The starting design was a 92-residue helical minibinder, modelled with its first and third helices lying against a CHY zinc finger protein from Fructobacillus. All structures and binding outcomes here were computed predictions, and none was measured in an experiment.

Target sequence: MSCVTMNKRFFGAKQVAMVGLDIGITGTCAHYHSDVDIAGLRCSRCEEYFACYQCHDALEDHHFVPMAKNSAEPAVLCGRCGQELTYQEYKTGACLNCLAPFNPRCEIHEDRYFC

Starting design: SAQKEAMGQLIRNLLRDIQNADARGADRHSREFLRVLGGDIKYVRAAIRIVKRILKIARERANSRDGRRIVRLIEDFIRELERLLRELEAAN

Backbone model:
């Protein structure tokens, strides 16, 4: 019996999509799969959420294009509940809907996701 | 839950207060936040982590007298939360 690889998964009541390699039920992927790796990041060119920049760059023909920090547009998707968040809301360190914590080590790659 | 929803709304309100330099709003929302938390130790711990990050945001935006007042209000709020946490842990 062959396994089905999940490159796209839908989250929350609004069924917001996250794209990536082997997307888990909380928004983990092949590259990041801890209990706190639950954030999808929006590429401003694709206008879609990706589990990480490596997933994006593996699946797209361009490098991840960051979202502006001062944008009022949603930039982050919570993999636990499907809530969309702005950068400022995400920077509080938890989802404002379900209070699930985000990975604090995401600061290492912040420049790849936000400008 | 109703408690989680209320906390999320209060966090959003505090972020708006910081953006608008609304010190009266920040004072009101901090007091209400403390009331909504009640005695739930897990929510108090979560609140401390979140509000410490909000303080960092408030400090980055403190350009005015009211903005600096908001920073002091949030600092006081964190001290109140830490006192509440110690009381709850002692009551185990």
């Amino acid at each position: 019996m062959s396994c089905v690889t999940m490159n796209k998964r839908f989250f929350g009541a609004k069924q917001v999509a996250m794209v990536g390699l082997d997307i888990g039920i909380t928004g983990t992927c092949a590259h990041y799969h801890s209990d706190v790796d639950i954030a999808g990041l929006r590429c401003s060119r694709c206008e879609e959420y990706f589990a990480c920049y490596q997933c994006h760059d593996a699946l797209e023909d361009h490098h991840f294009v960051p979202m502006a920090k001062n944008s009022a547009e949603p930039a982050v998707l919570c993999g636990r509940c499907g809530q969309e968040l702005t950068y400022q809301e995400y920077k509080t360190g938890a989802c404002l809907n379900c209070l699930a914590p985000f990975n604090p080590r995401c600061e290492i790659h912040e420049d790849r996701y936000f400008c | 839950s109703a408690q989680k929803e209320a906390m999320g709304q209060l966090i959003r309100n505090l972020l708006r207060d910081i953006q608008n330099a609304d010190a009266r709003g920040a004072d009101r929302h901090s007091r209400e936040f403390l009331r909504v938390l009640g005695g739930d130790i897990k929510y108090v711990r979560a609140a401390i982590r979140i509000v410490k990050r909000i303080l960092k945001i408030a400090r980055e935006r403190a350009n005015s007298r009211d903005g600096r007042r908001i920073v002091r209000l949030i600092e006081d709020f964190i001290r109140e939360l830490e006192r509440l946490l110690r009381e709850l842990e002692a009551a185990n």

The binder covered a stretch of target helix and the loop after it. From binder helix 1, Lys4 and Met7 rested on target Leu99, Ile11 and Arg12 met target Leu96, and Leu15 lay against target Glu89 and Thr92. Arg12 also formed a salt bridge with that glutamate. From binder helix 3, Tyr43 touched target Leu99, Ile50 covered target Ala94, and Arg53 reached the end of the target helix. Each new design was made from the best one so far, called the template.

The edit R53N replaced the binder arginine that hydrogen-bonded to the backbone of target Lys91 and leaned on target Thr92 and Gly93. This variant was predicted to be a stronger binder than the starting design and became the template. Asn53 sat against target Thr92 and hydrogen-bonded to its backbone. A short amide may have satisfied the helix end at less cost than holding a long, flexible arginine in place.

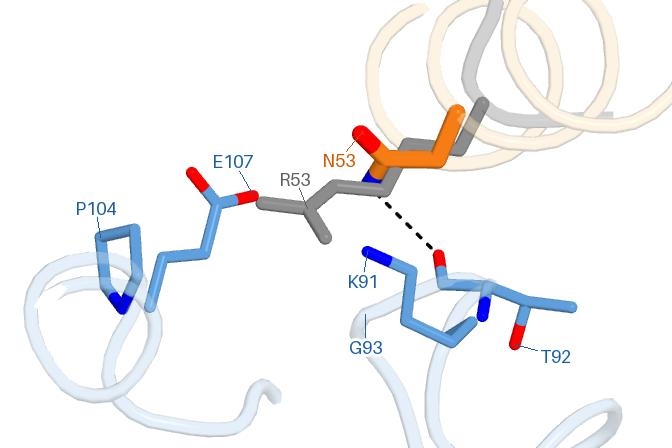
R53N with target Lys91, Thr92 and Gly93, showing the old side chain in gray, the new one in orange and target residues in blue. Throughout, dashed lines are the polar contacts of just the one model drawn; the description keeps to bonds found in a majority of the models.

Next door on helix 3, I54W changed an isoleucine that only grazed target Thr92. In predicted binding, the advantage went to the template by a wide margin. The variant could not be placed on the target with confidence, perhaps because there was no room for an indole ring.

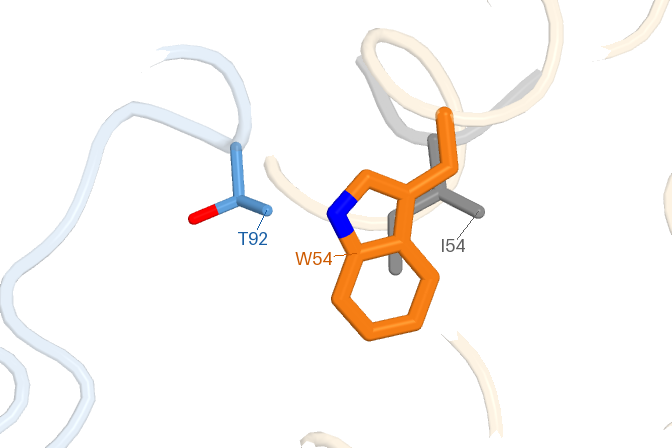
I54W laid onto the template's pose, beside target Thr92.

G8L added a side chain on helix 1, where glycine had made marginal contact with target Leu96. With this edit, binding was expected to decrease relative to the template. Leu8 reached target Leu96, Asn97 and Leu99, and binder Arg12 gained a hydrogen bond to the backbone of target Leu96. The added contacts did not explain the loss, though the leucine may have hindered the helix's close approach to the loop.

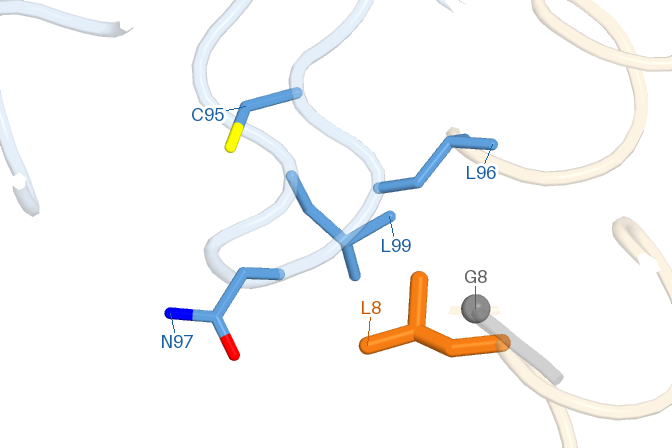
G8L with target Cys95, Leu96, Asn97 and Leu99.

G8A put just a methyl group on the same glycine beside target Leu96. The variant was modelled as a weaker binder than the template. Ala8 pressed against that leucine, suggesting that even a small side chain took up space better left open.

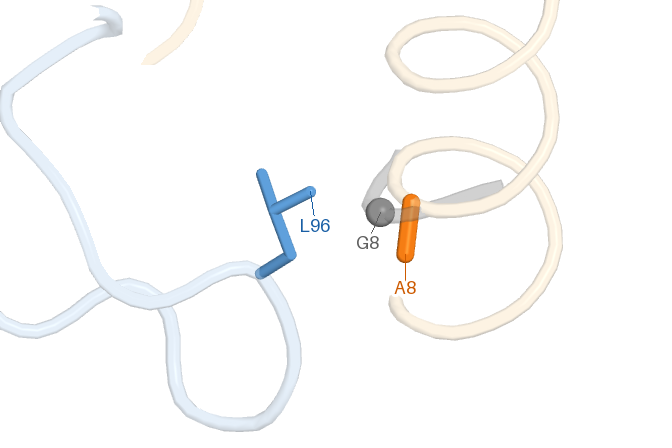
G8A beside target Leu96.

I57L exchanged the helix 3 isoleucine resting on target Lys91 for its isomer. Against the template, predicted binding was about a tie, and Ile57 stayed. Leu57 kept the contact, so either shape seemed able to lie along the lysine's hydrocarbon stem.

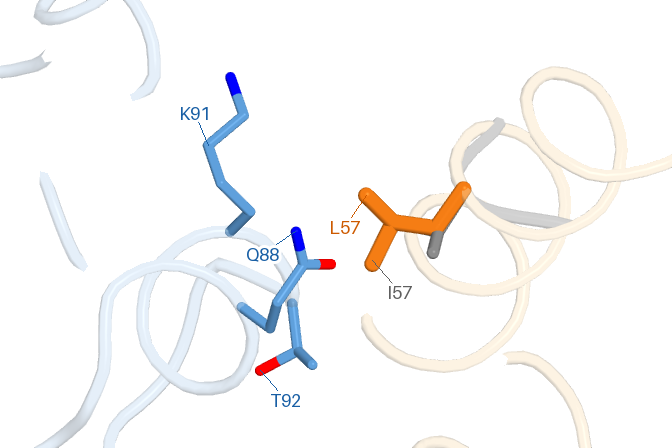
I57L with target Gln88, Lys91 and Thr92.

I54V shortened the binder isoleucine at the edge of target Thr92. Binding was expected to increase over the template, and the edit was carried forward. Val54 touched the threonine just as lightly, so the contacts offered no explanation. Together with the tryptophan result, this hinted at a tight position that preferred less bulk.

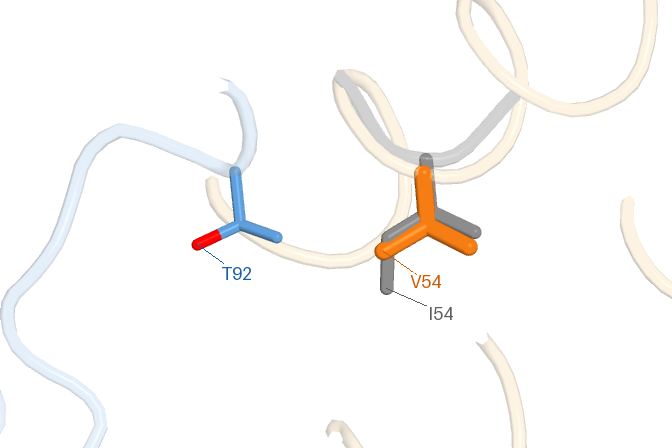
I54V beside target Thr92.

I50V made the same trim in the helix 3 residue covering target Ala94. This variant was predicted to be a far weaker binder than the template. No reliable bound arrangement emerged. Since alanine projects so little, the binder may have needed the full reach of isoleucine to close the gap.

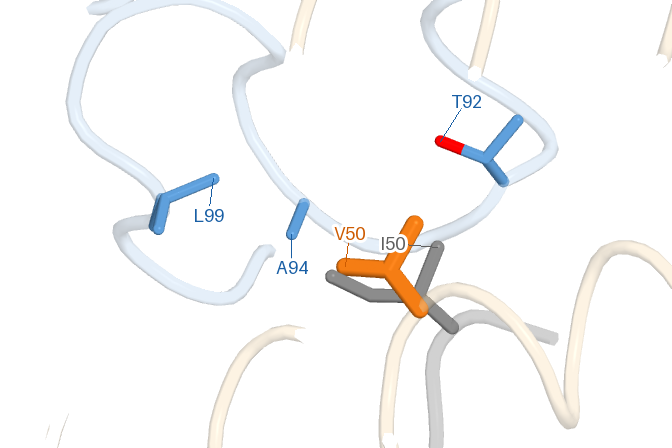
I50V with target Thr92, Ala94 and Leu99.

Q19N shortened a helix 1 glutamine that had no lasting contact with the target. Compared with the template, the computed binding advantage went to the variant, and the edit was kept. Asn19 formed a hydrogen bond with target Gln88. With less freedom to rotate, the shorter side chain probably held its amide better placed for pairing.

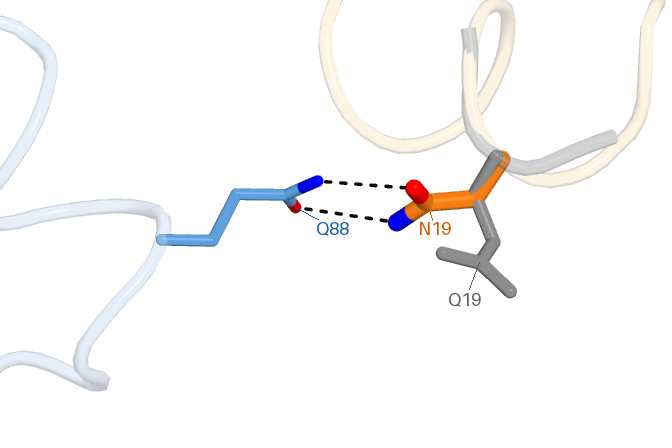
Q19N beside target Gln88.

G8M placed a long, flexible side chain at the binder glycine that skimmed target Leu96. Binding was expected to fall sharply relative to the template. Met8 contacted target Gln83, Leu96 and Asn97, but binder Lys4 and Met7 both came off target Leu99, and binder Arg12 shifted its packing from target Leu96 to Glu89. Accommodating the methionine apparently pushed helix 1 out of its seat.

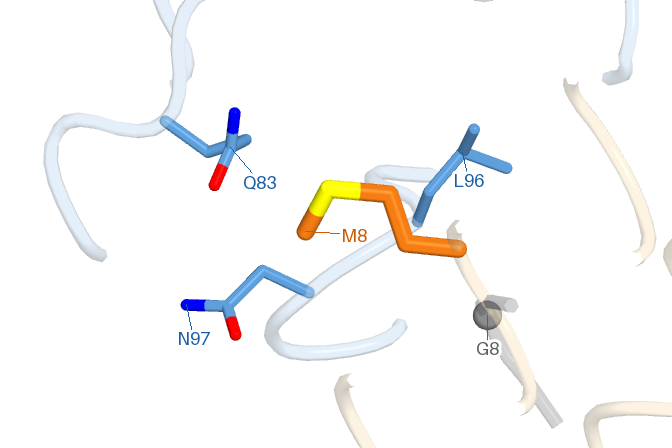
G8M with target Gln83, Leu96 and Asn97.

E5R and M7I were made together on helix 1, where Glu5 had no consistent target partner and Met7 rested on target Leu99. The double variant was predicted to bind more strongly than the template, and both edits were retained. Arg5 brushed target Asn97, while Ile7 maintained the contact with target Leu99. Either the charge reversal or the stiffer hydrophobic side chain could have helped, and this design did not separate them.

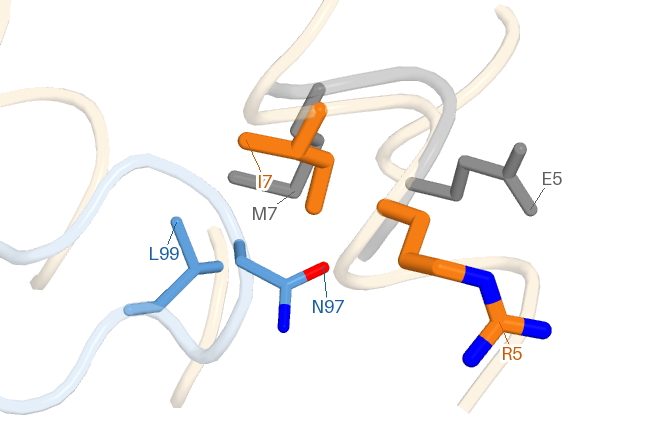
E5R and M7I with target Asn97 and Leu99.

N53L put a hydrocarbon of similar size in place of the binder amide that touched target Thr92 and bonded to its backbone. Predicted binding favored the template by a large margin. The variant had no dependable placement on the target. Leucine's side chain cannot donate a hydrogen bond, which suggested that asparagine's polarity mattered as well as its size.

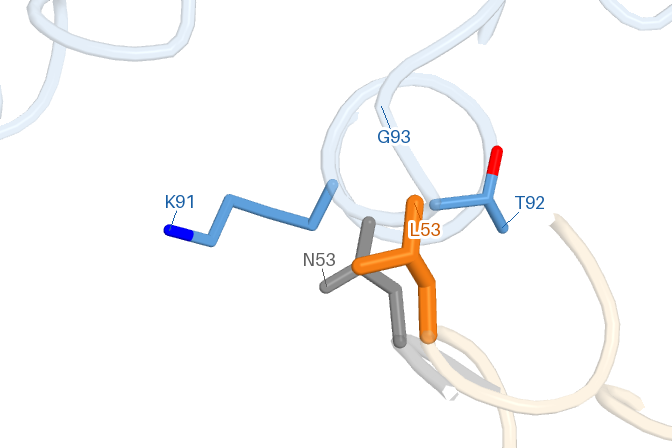
N53L with target Lys91, Thr92 and Gly93.

R49T replaced a helix 3 arginine that just reached target Pro101. With the edit in place, binding was expected to drop below that of the template. Thr49 made no persistent target contact. The loss may have reflected the shorter reach, the missing charge or threonine's poorer fit in a helix.

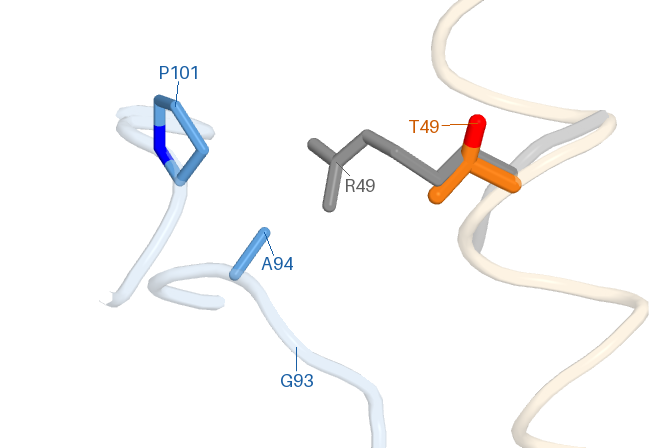
R49T with target Gly93, Ala94 and Pro101.

I11V and N53D together altered binder Ile11, which lay on target Leu96, and binder Asn53, which bonded to the backbone of target Thr92. This variant was modelled as a much weaker binder than the template. Val11 met target Thr92 instead of Leu96, and Asp53 stayed against the threonine without the hydrogen bond. A charged aspartate cannot donate to a backbone carbonyl, and valine has less reach than isoleucine, so either edit or both could have been responsible.

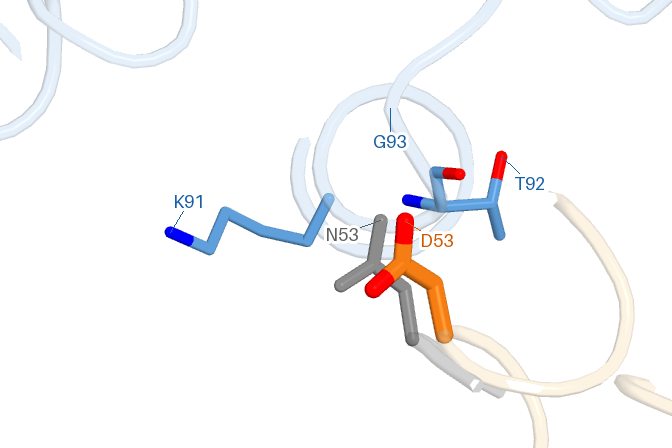
N53D with target Lys91, Thr92 and Gly93.

K4W changed the helix 1 lysine that by then lay along target Cys98 and Leu99. In computed binding, the template held the advantage. Trp4 retained only target Leu99, and binder Ile57 lost its contact with target Lys91. The rigid ring may have followed the loop less well and tilted the binder.

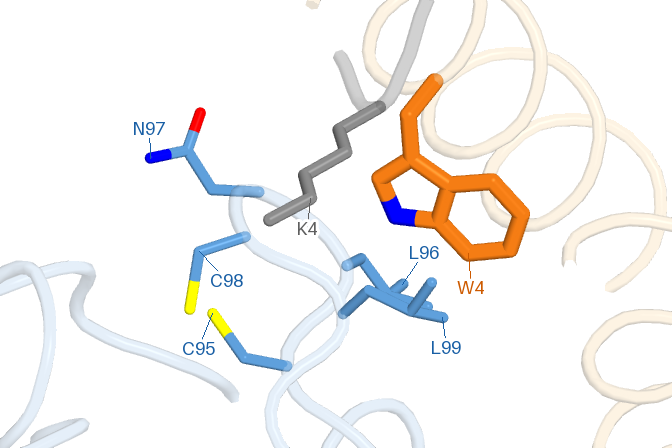
K4W with the target loop from Cys95 to Leu99.

R12Y replaced the helix 1 arginine spanning target Glu89 and Leu96. Binding was expected to decline relative to the template. Tyr12 made only glancing contact with both, although binder Ile11 picked up target Thr92. Arginine probably suited this mixed surface because it offered a hydrocarbon stem to the leucine and a positive charge near the glutamate.

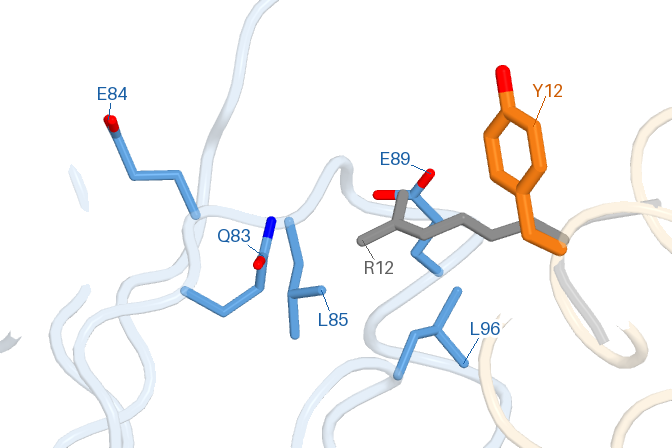
R12Y with target residues including Glu89 and Leu96.

I7R introduced a charge at the helix 1 position seated on target Leu99. The variant was predicted to bind far more weakly than the template. Arg7 found no stable partner, binder Lys4 lost target Leu99, and binder Ile57 lost target Lys91. Methionine and isoleucine had both held the leucine, so a nonpolar contact here appeared to steady the wider interface.

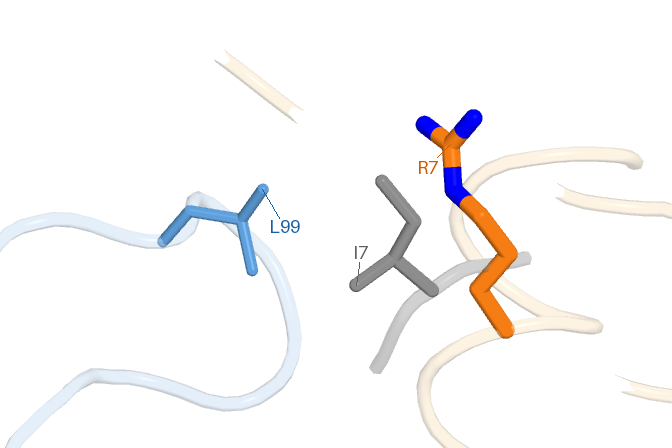
I7R beside target Leu99.

G8V set a branched side chain at the binder glycine, which in this template lightly touched target Leu96 and Leu99. The comparison of predicted binding went in the template's favor. Val8 sat against target Leu96, and binder Ile11 gained contact with target Thr92. As with alanine, leucine and methionine, the likely cost was crowding where the helix passed the loop.

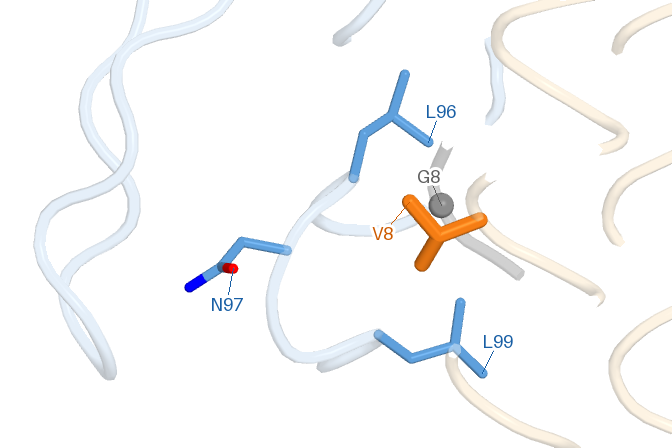
G8V with target Leu96, Asn97 and Leu99.

The best design of the series carried E5R, M7I, Q19N, R53N and I54V. It was predicted to bind far better than the starting design, and its interface was modelled with confidence.

Final design: SAQKRAIGQLIRNLLRDINNADARGADRHSREFLRVLGGDIKYVRAAIRIVKNVLKIARERANSRDGRRIVRLIEDFIRELERLLRELEAAN

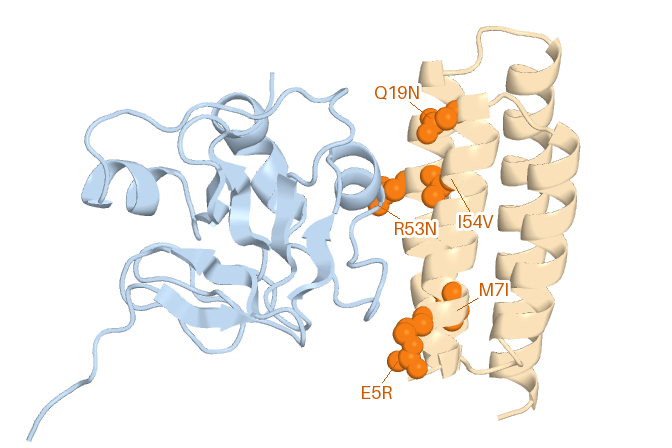
The whole final complex, with the target in pale blue, the binder in pale orange and the side chains that differ from the start as orange spheres.

Against the target loop, the predictions favored a closely fitted, largely nonpolar face: binder Ile7 and the stem of Lys4 on target Leu99, binder Ile11 on target Leu96, and a full-length isoleucine at binder position 50 over target Ala94. Ile7 was favored in combination with Arg5, and Ile11 was never edited alone. Binder Tyr43 on target Leu99 and binder Leu15 on the target helix also belonged to the interface but were not varied.

Along the target helix, the predictions favored short amides for hydrogen bonding, with binder Asn19 paired to target Gln88 and binder Asn53 to the backbone of target Thr92. They also favored binder Arg12 across target Glu89 and Leu96, and accepted either isoleucine or leucine at binder position 57.

The binder fared best in the models when it stayed small at positions 8 and 54, with glycine and valine respectively. The changes to avoid were added bulk at those sites, tryptophan at 4, arginine at 7, tyrosine at 12, threonine at 49, a shorter side chain at 50, and a side chain at 53 that could not donate a hydrogen bond.